# Nanobody side chains at a helical face of a plasmid stabilization protein

The site on this plasmid stabilization system protein from Elizabethkingia meningoseptica mixes charges of both signs with aliphatic and aromatic side chains, mostly on helices. A binder has to cover the nonpolar surface while compensating the polar groups for the water they lose. All structures and binding effects here are computed, not measured.

Target: MAFKVVISRNAETEISIAYDYYARFSKSAVMSFRKQLIYSYKKIQQNPFFEIRYLDIRALPIRKYPYILFFRVNELTKTVYILSVFCTHQNPEKYP

Starting nanobody: EVQLVESGGGLVQPGGSLRLSCAASGFLFRIYAMSWVRQAPGKGLEWVATISSLSDQKYYVDSVKGRFTISRDNAKKSLYLQMNSLRAEDTAVYYCARVSLGAENLASVDFLDHRGQGTLVTVSS

A model of the two together, with the target as the first chain:
Amino acid sequence: MAFKVVISRNAETEISIAYDYYARFSKSAVMSFRKQLIYSYKKIQQNPFFEIRYLDIRALPIRKYPYILFFRVNELTKTVYILSVFCTHQNPEKYP
Amino acid sequence: EVQLVESGGGLVQPGGSLRLSCAASGFLFRIYAMSWVRQAPGKGLEWVATISSLSDQKYYVDSVKGRFTISRDNAKKSLYLQMNSLRAEDTAVYYCARVSLGAENLASVDFLDHRGQGTLVTVSS
């Protein structure tokens, strides 16, 4: 019933950058961000059919943090492809 | 090209100790929870221990609590299992495994998306 989550290399890098950013404040800040990121993965796995932003890409904002998950859904393989973990304080023109 | 390579297995007497290592490559190790799982001869895959990406959460199957310690070094992209007070029933092939990012249960074999080829641990008198 749940979708498989696959993450792109780009999104992995963006998560790593976010981890480094929050580590400047405290270890607990990184752990809190990770907690919200994991909850967002679980939401997408349970029901990935969020509103399409443009083309075939969907978006889910991460709660409490200025990040958006951009992802694509393959219904036939029941797979979600996480394309980006994008910081909304960045230039919006870099949206996928 | 996710690669997980285990080492450190061998023959040891009951009550002895071994330290297993796993070298990871081809993915950003620090963002994934990692597990050790094992398969005893003639049996299915059994979950042993899991460590969160930042080492802040560690989970063990009841039969190894107090004897085994999972750890990781994110700078070296390495996962470890210190096994003390080994028993005959710990005899198995031990596998390093990566936990999928959306895993709902960190104490399970159900959410492992990659696994190495394993290292044999034999505990025998």
């Amino acid at each position: 019933m749940a979708f498989k989550v696959v993450i792109s290399r780009n999104a992995e890098t963006e998560i790593s950058i976010a981890y480094d950013y929050y580590a400047r404040f405290s270890k607990s800040a990184v752990m809190s961000f990770r907690k919200q990121l994991i909850y967002s993965y679980k939401k997408i796995q349970q029901n990935p059919f969020f509103e399409i932003r443009y083309l075939d890409i969907r978006a889910l904002p991460i709660r409490k943090y200025p990040y958006i998950l951009f992802f694509r859904v393959n219904e036939l393989t029941k797979t979600v492809y996480i394309l980006s973990v994008f910081c909304t304080h960045q230039n919006p023109e870099k949206y996928p | 090209e996710v690669q997980l390579v285990e080492s450190g297995g061998g023959l040891v007497q009951p009550g002895g100790s071994l330290r297993l290592s796993c070298a990871a490559s081809g993915f950003l190790f620090r963002i994934y929870a990692m597990s050790w799982v094992r398969q005893a001869p003639g049996k299915g895959l059994e979950w042993v221990a899991t460590i969160s990406s930042l080492s802040d959460q560690k989970y063990y199957v009841d039969s190894v609590k107090g004897r085994f310690t999972i750890s990781r070094d994110n700078a070296k992209k390495s996962l470890y299992l210190q096994m003390n007070s080994l028993r005959a029933e710990d005899t198995a092939v031990y596998y390093c495994a990566r936990v999928s990012l959306g895993a709902e249960n960190l104490a399970s074999v159900d959410f492992l998306d990659h696994r190495g080829q394993g290292t044999l641990v034999t505990v025998s008198s």

Numbering runs sequentially along each chain, without an antibody scheme. Each step is compared with the parent, the best design so far, and its swaps are dropped unless stated otherwise.

## 1. F27N/S52I

Following F27N/S52I, predicted binding is sharply reduced. The parent's F27 (CDR1) and S52 (CDR2) only graze target E12 and R34, respectively, and the variant cannot be placed reliably. Such light contacts do not explain the loss, though either residue might support its loop's shape.

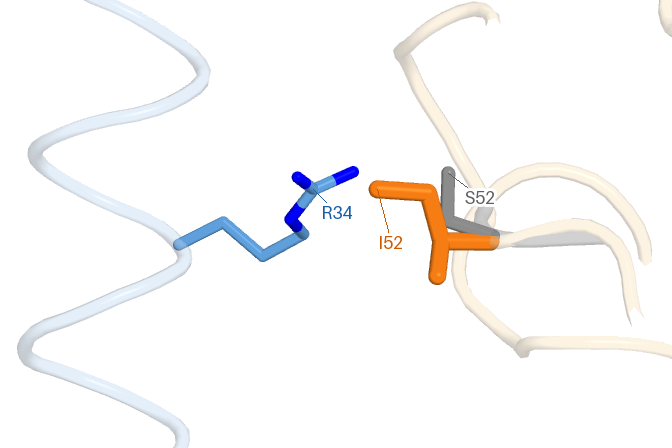
S52I overlaid on the parent's pose near target R34, with the old side chain gray, the new one orange and target residues blue. Each close-up shows one of several predicted models, with close polar atoms joined by dashes; the text follows the consensus of the predictions, so the two can differ.

## 2. I31W

What I31W produces is much weaker predicted binding. In the parent, I31 of CDR1 rests against target E12, I15 and Y19. The variant has no dependable pose, suggesting that an indole is too large for this space.

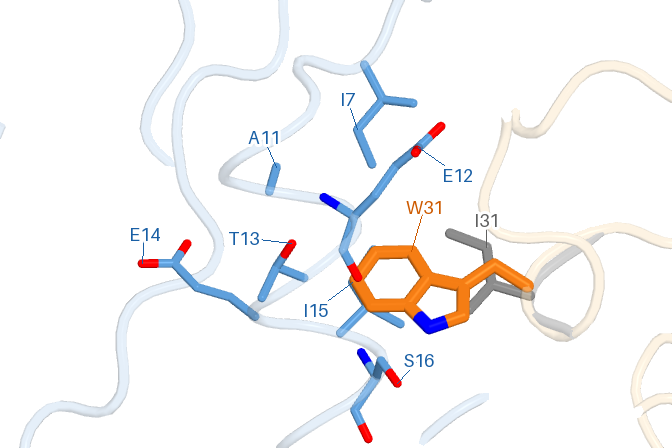
I31W overlaid on the parent's pose, with target residues including E12, I15 and S16.

## 3. R30D/I31V

The modelled effect of R30D/I31V on target engagement is a large decline. Binder R30 in CDR1 hydrogen-bonds to target S16, lies against Y19 and forms a salt bridge with D20. The variant's contacts are uncertain. Aspartate may repel target D20, while valine trims the neighbouring nonpolar contact, but this step cannot separate the two.

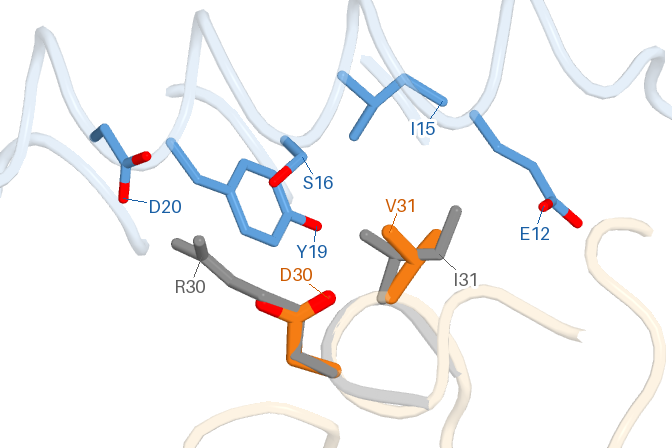
R30D/I31V overlaid on the parent's pose beside target E12, I15, S16, Y19 and D20.

## 4. S53Q/A103Y

Following S53Q/A103Y, computed binding falls steeply. Binder S53 (CDR2) hydrogen-bonds to target R34, while binder A103 (CDR3) just brushes target K42 and Q45. Both replacements are larger and could crowd the interface, but there is no trustworthy pose to confirm it.

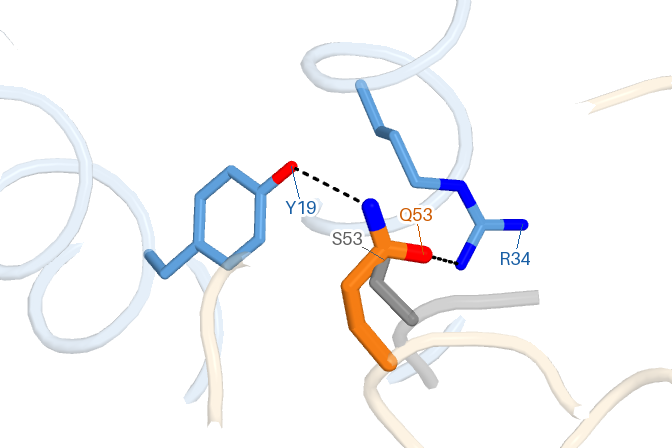
S53Q beside target Y19 and R34.

## 5. S53D

S53D produces tighter predicted binding and is carried forward. The serine's hydrogen bond to target R34 becomes a salt bridge, and the aspartate also hydrogen-bonds to target Y19. A carboxylate can serve both the cation and the phenol, which plausibly outweighs the loss of packing between binder R30 and target Y19.

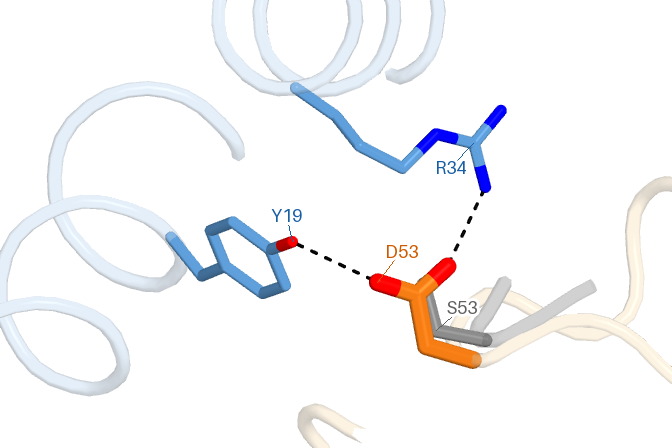
S53D beside target Y19 and R34.

## 6. I31A/Y32H

The expected effect of I31A/Y32H is far poorer engagement than the parent's. Binder I31 had covered target E12, I15, S16 and Y19, and binder Y32 had hydrogen-bonded to that same E12. No reliable pose emerges. Alanine may leave a cavity, although histidine could share the responsibility.

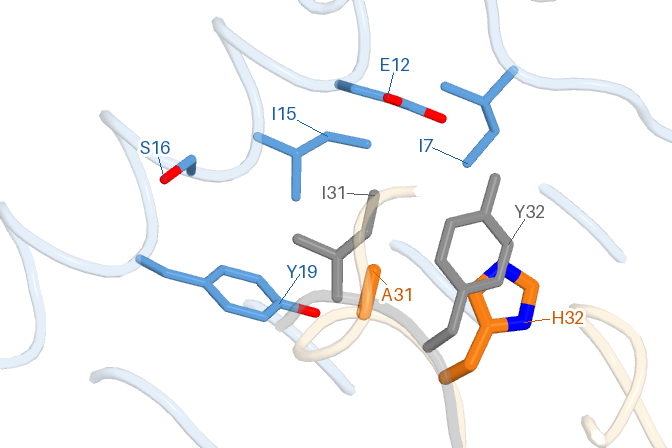
I31A/Y32H with target I7, E12, I15, S16 and Y19.

## 7. Y32H/D56A

Following Y32H/D56A, predicted binding is reduced. Binder H32 keeps the hydrogen bond to target E12. In CDR2, A56 still touches target M31 but loses the salt bridge to R34. That missing charge pair is the likelier cause, and gains elsewhere, including binder L101 against target V5, apparently fail to compensate.

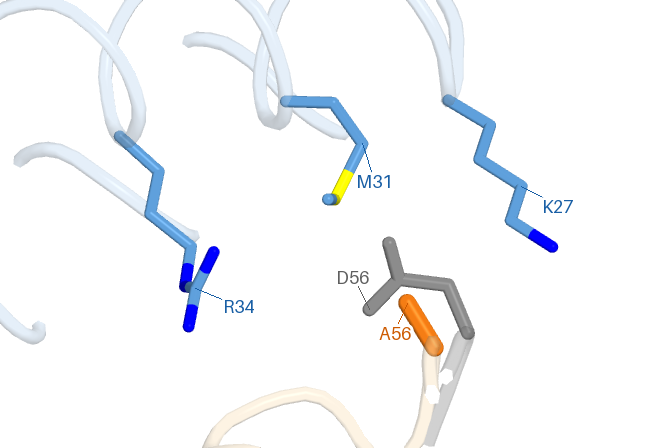
D56A near target K27, M31 and R34.

## 8. L28I/I31V

What L28I/I31V produces is tighter modelled binding, and both swaps enter the parent. Binder residue 28 keeps its packing and backbone hydrogen bond with target E12, and trades contact with S16 for R9. Binder V31 no longer reaches target Y19, while binder R30 settles against target S16. The CDR1 loop may fit better overall, but neither swap can be credited alone.

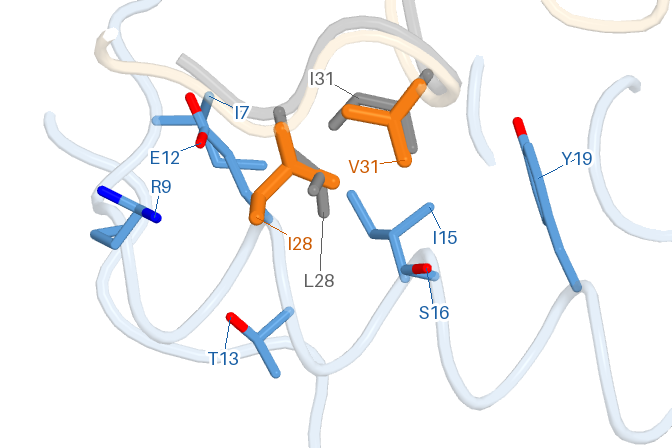
L28I/I31V with target residues including R9, E12, I15, S16 and Y19.

## 9. L54P/D56T

The computed effect of L54P/D56T on engagement is a severe loss. Binder L54 spans target Y19, V30, M31 and R34, whereas proline reaches only the first two. Binder T56 holds neither the contact with target M31 nor the salt bridge to R34. A few contacts appear elsewhere, but CDR2 seems to lose both nonpolar coverage and charge pairing.

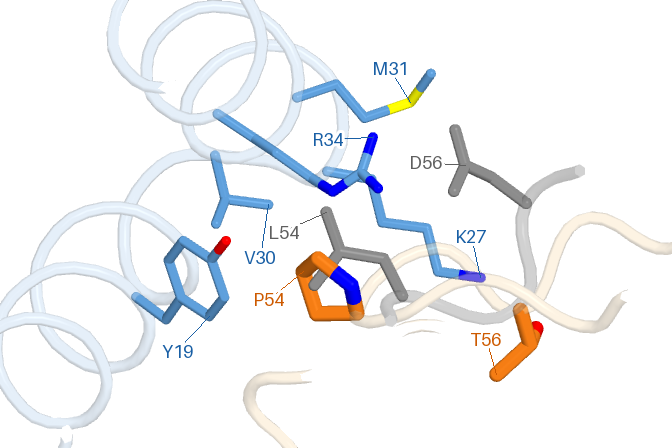
L54P/D56T facing target Y19, K27, V30, M31 and R34.

## 10. R30Y/V31L

Following R30Y/V31L, predicted binding is greatly reduced. Binder Y30 still lies against target S16 and Y19, but offers D20 a neutral hydrogen bond in place of a salt bridge. Binder L31 adds contact with target Y19, while binder I28 loses target R9. The missing positive charge is a plausible cause, though leucine's different branching may also matter.

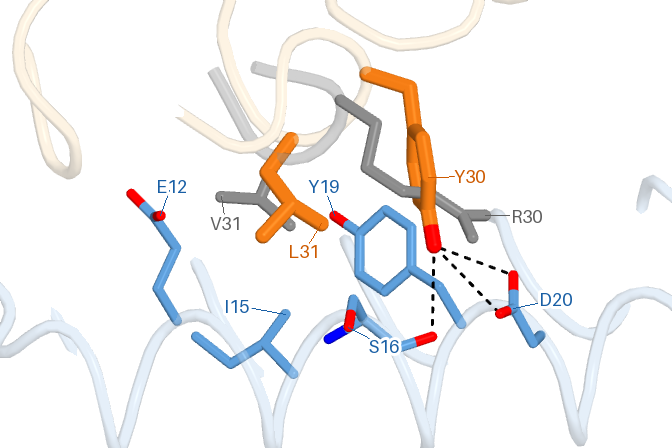
R30Y/V31L with target E12, I15, S16, Y19 and D20.

## 11. G26D/V31I

G26D/V31I produces stronger predicted binding, and both swaps are kept. The restored binder I31 regains target Y19, and binder R30 adds a hydrogen bond to the backbone of target S16. Binder D26 makes a backbone hydrogen bond to target R9, which the parent's glycine only skims. The starting glycine made that bond too, so aspartate's own contribution is unclear.

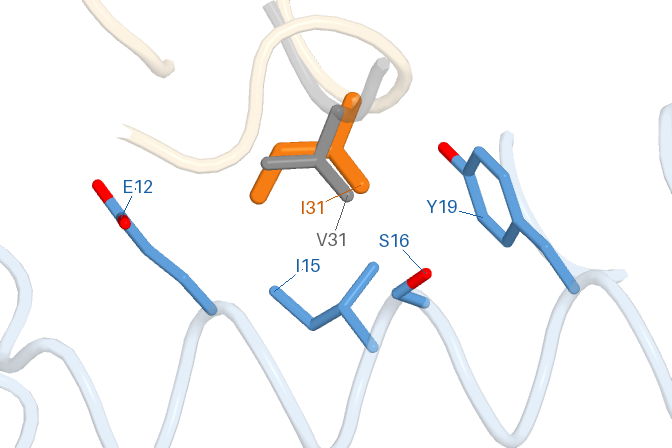
V31I among target E12, I15, S16 and Y19.

## 12. L54Y

The modelled effect of L54Y is much poorer engagement. Leucine sits among target Y19, V30, M31 and R34, but tyrosine contacts only K27. Binder R30 also loses its packing against target Y19. The ring probably cannot fit where leucine does, leaving the patch uncovered.

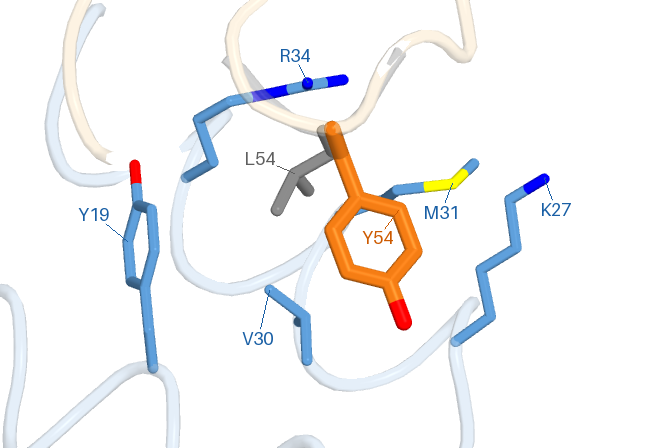
L54Y near target Y19, K27, V30, M31 and R34.

## 13. R30D/D110E

Following R30D/D110E, computed binding drops sharply. Binder D30 gives up arginine's bonds to target S16 and D20 and scarcely reaches Y19. Binder residue 110 in CDR3 has no persistent target contact in either form, so the shortening and charge reversal at position 30 are the likelier explanation.

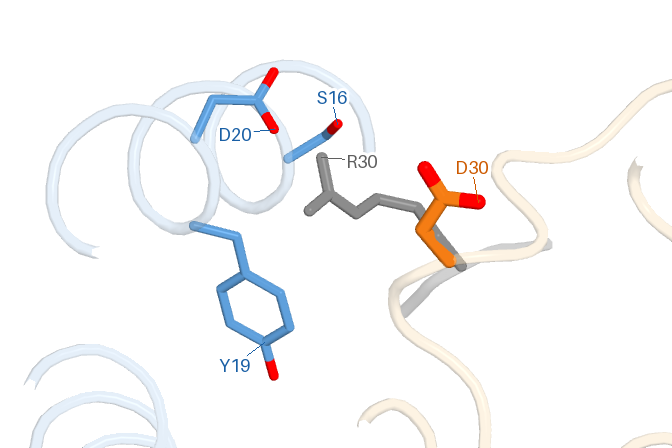
R30D beside target S16, Y19 and D20.

## 14. I31W

What I31W produces in this parent is, again, far weaker predicted binding. Isoleucine's contacts with target E12, I15, S16 and Y19 give way to an uncertain pose. The swaps kept since step 2 appear to have made no room for tryptophan.

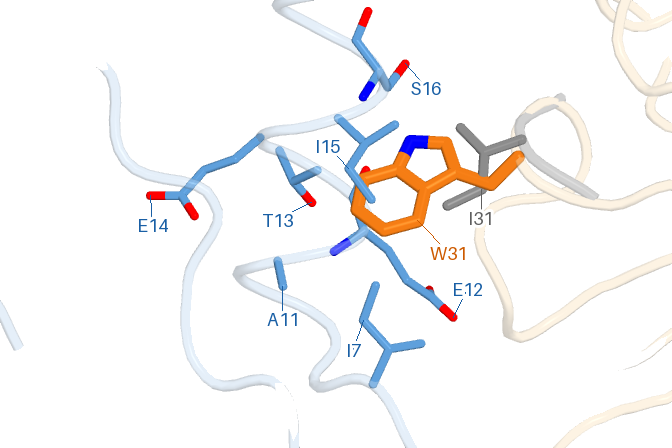
I31W overlaid on the parent's pose, with target residues including I7, E12, I15 and S16.

## 15. I28Y

The expected effect of I28Y on engagement is a large reduction. Tyrosine still touches target R9 and E12 and gains a hydrogen bond to T13, but the backbone hydrogen bond to E12 disappears. Binder R30 also loses its bond to the backbone of target S16, suggesting that the ring displaces CDR1.

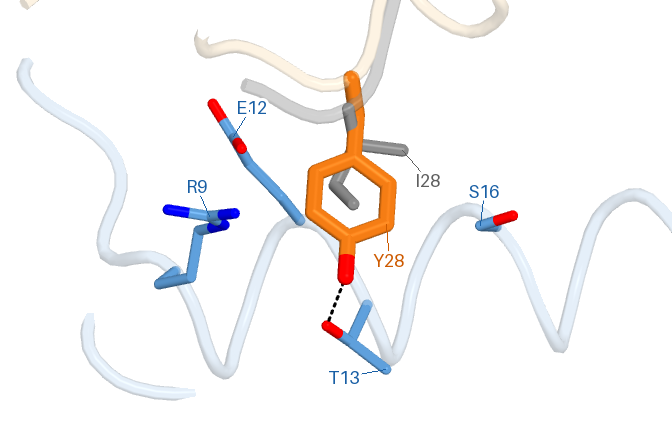
I28Y with target R9, E12, T13 and S16.

## 16. I31Y/L101V

Following I31Y/L101V, predicted binding is much reduced. Binder Y31 keeps target I15 and Y19 but leaves E12 and S16 for L37 and Y41, hydrogen-bonding to the latter. Binder R30 loses its hold on target S16. In CDR3, V101 retains leucine's contacts with target I7 and Y41 and adds V5, so disruption of CDR1 seems the more probable cause.

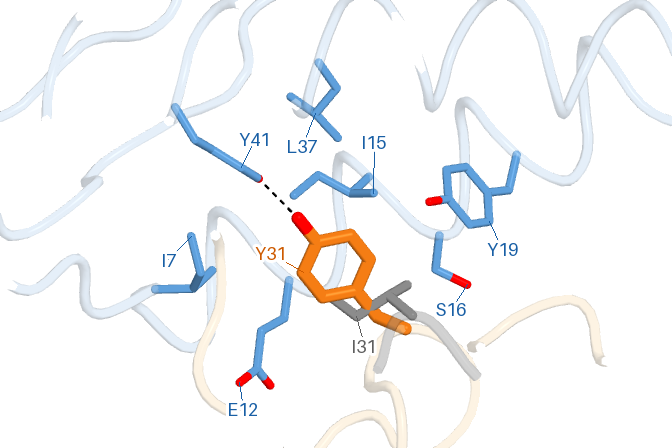
I31Y with target residues including E12, I15, S16, Y19, L37 and Y41.

## What the target asks of a binder

The best design comes from step 11. It carries G26D/L28I/S53D relative to the start and is predicted to bind far better, with a confidently modelled interface.

Final nanobody: EVQLVESGGGLVQPGGSLRLSCAASDFIFRIYAMSWVRQAPGKGLEWVATISDLSDQKYYVDSVKGRFTISRDNAKKSLYLQMNSLRAEDTAVYYCARVSLGAENLASVDFLDHRGQGTLVTVSS

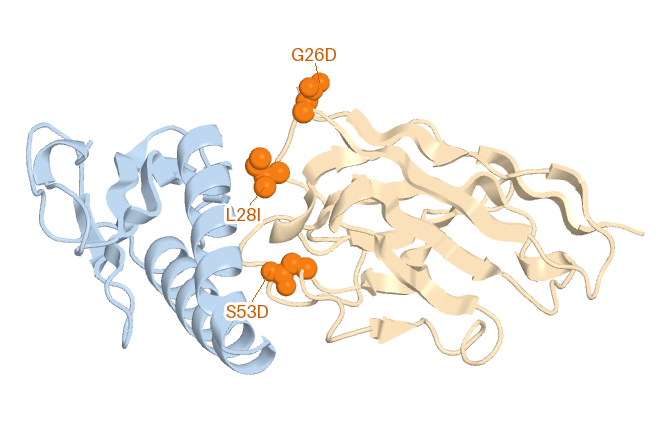
The final complex, with the target pale blue, the binder pale orange and the side chains that differ from the start as orange spheres.

In CDR1, the predictions favor arginine at 30 to reach target S16 and D20, flanked by compact, branched side chains. Binder I28 lies against target R9 and E12, and binder I31 covers target E12, I15, S16 and Y19, with valine apparently tolerated at 31. Binder D26 and Y32 supply hydrogen bonds, and L101 in CDR3 covers target I7 and Y41, though none of these three is tested alone.

In CDR2, they favor aspartates at 53 and 56, both paired with target R34, and leucine at 54 on the patch around target Y19, V30 and M31.

They disfavor tyrosine at binder positions 28 and 54 and tryptophan at 31. Paired swaps argue, less directly, against alanine or tyrosine at 31, proline at 54, and giving up the positive charge at 30 or the negative charge at 56.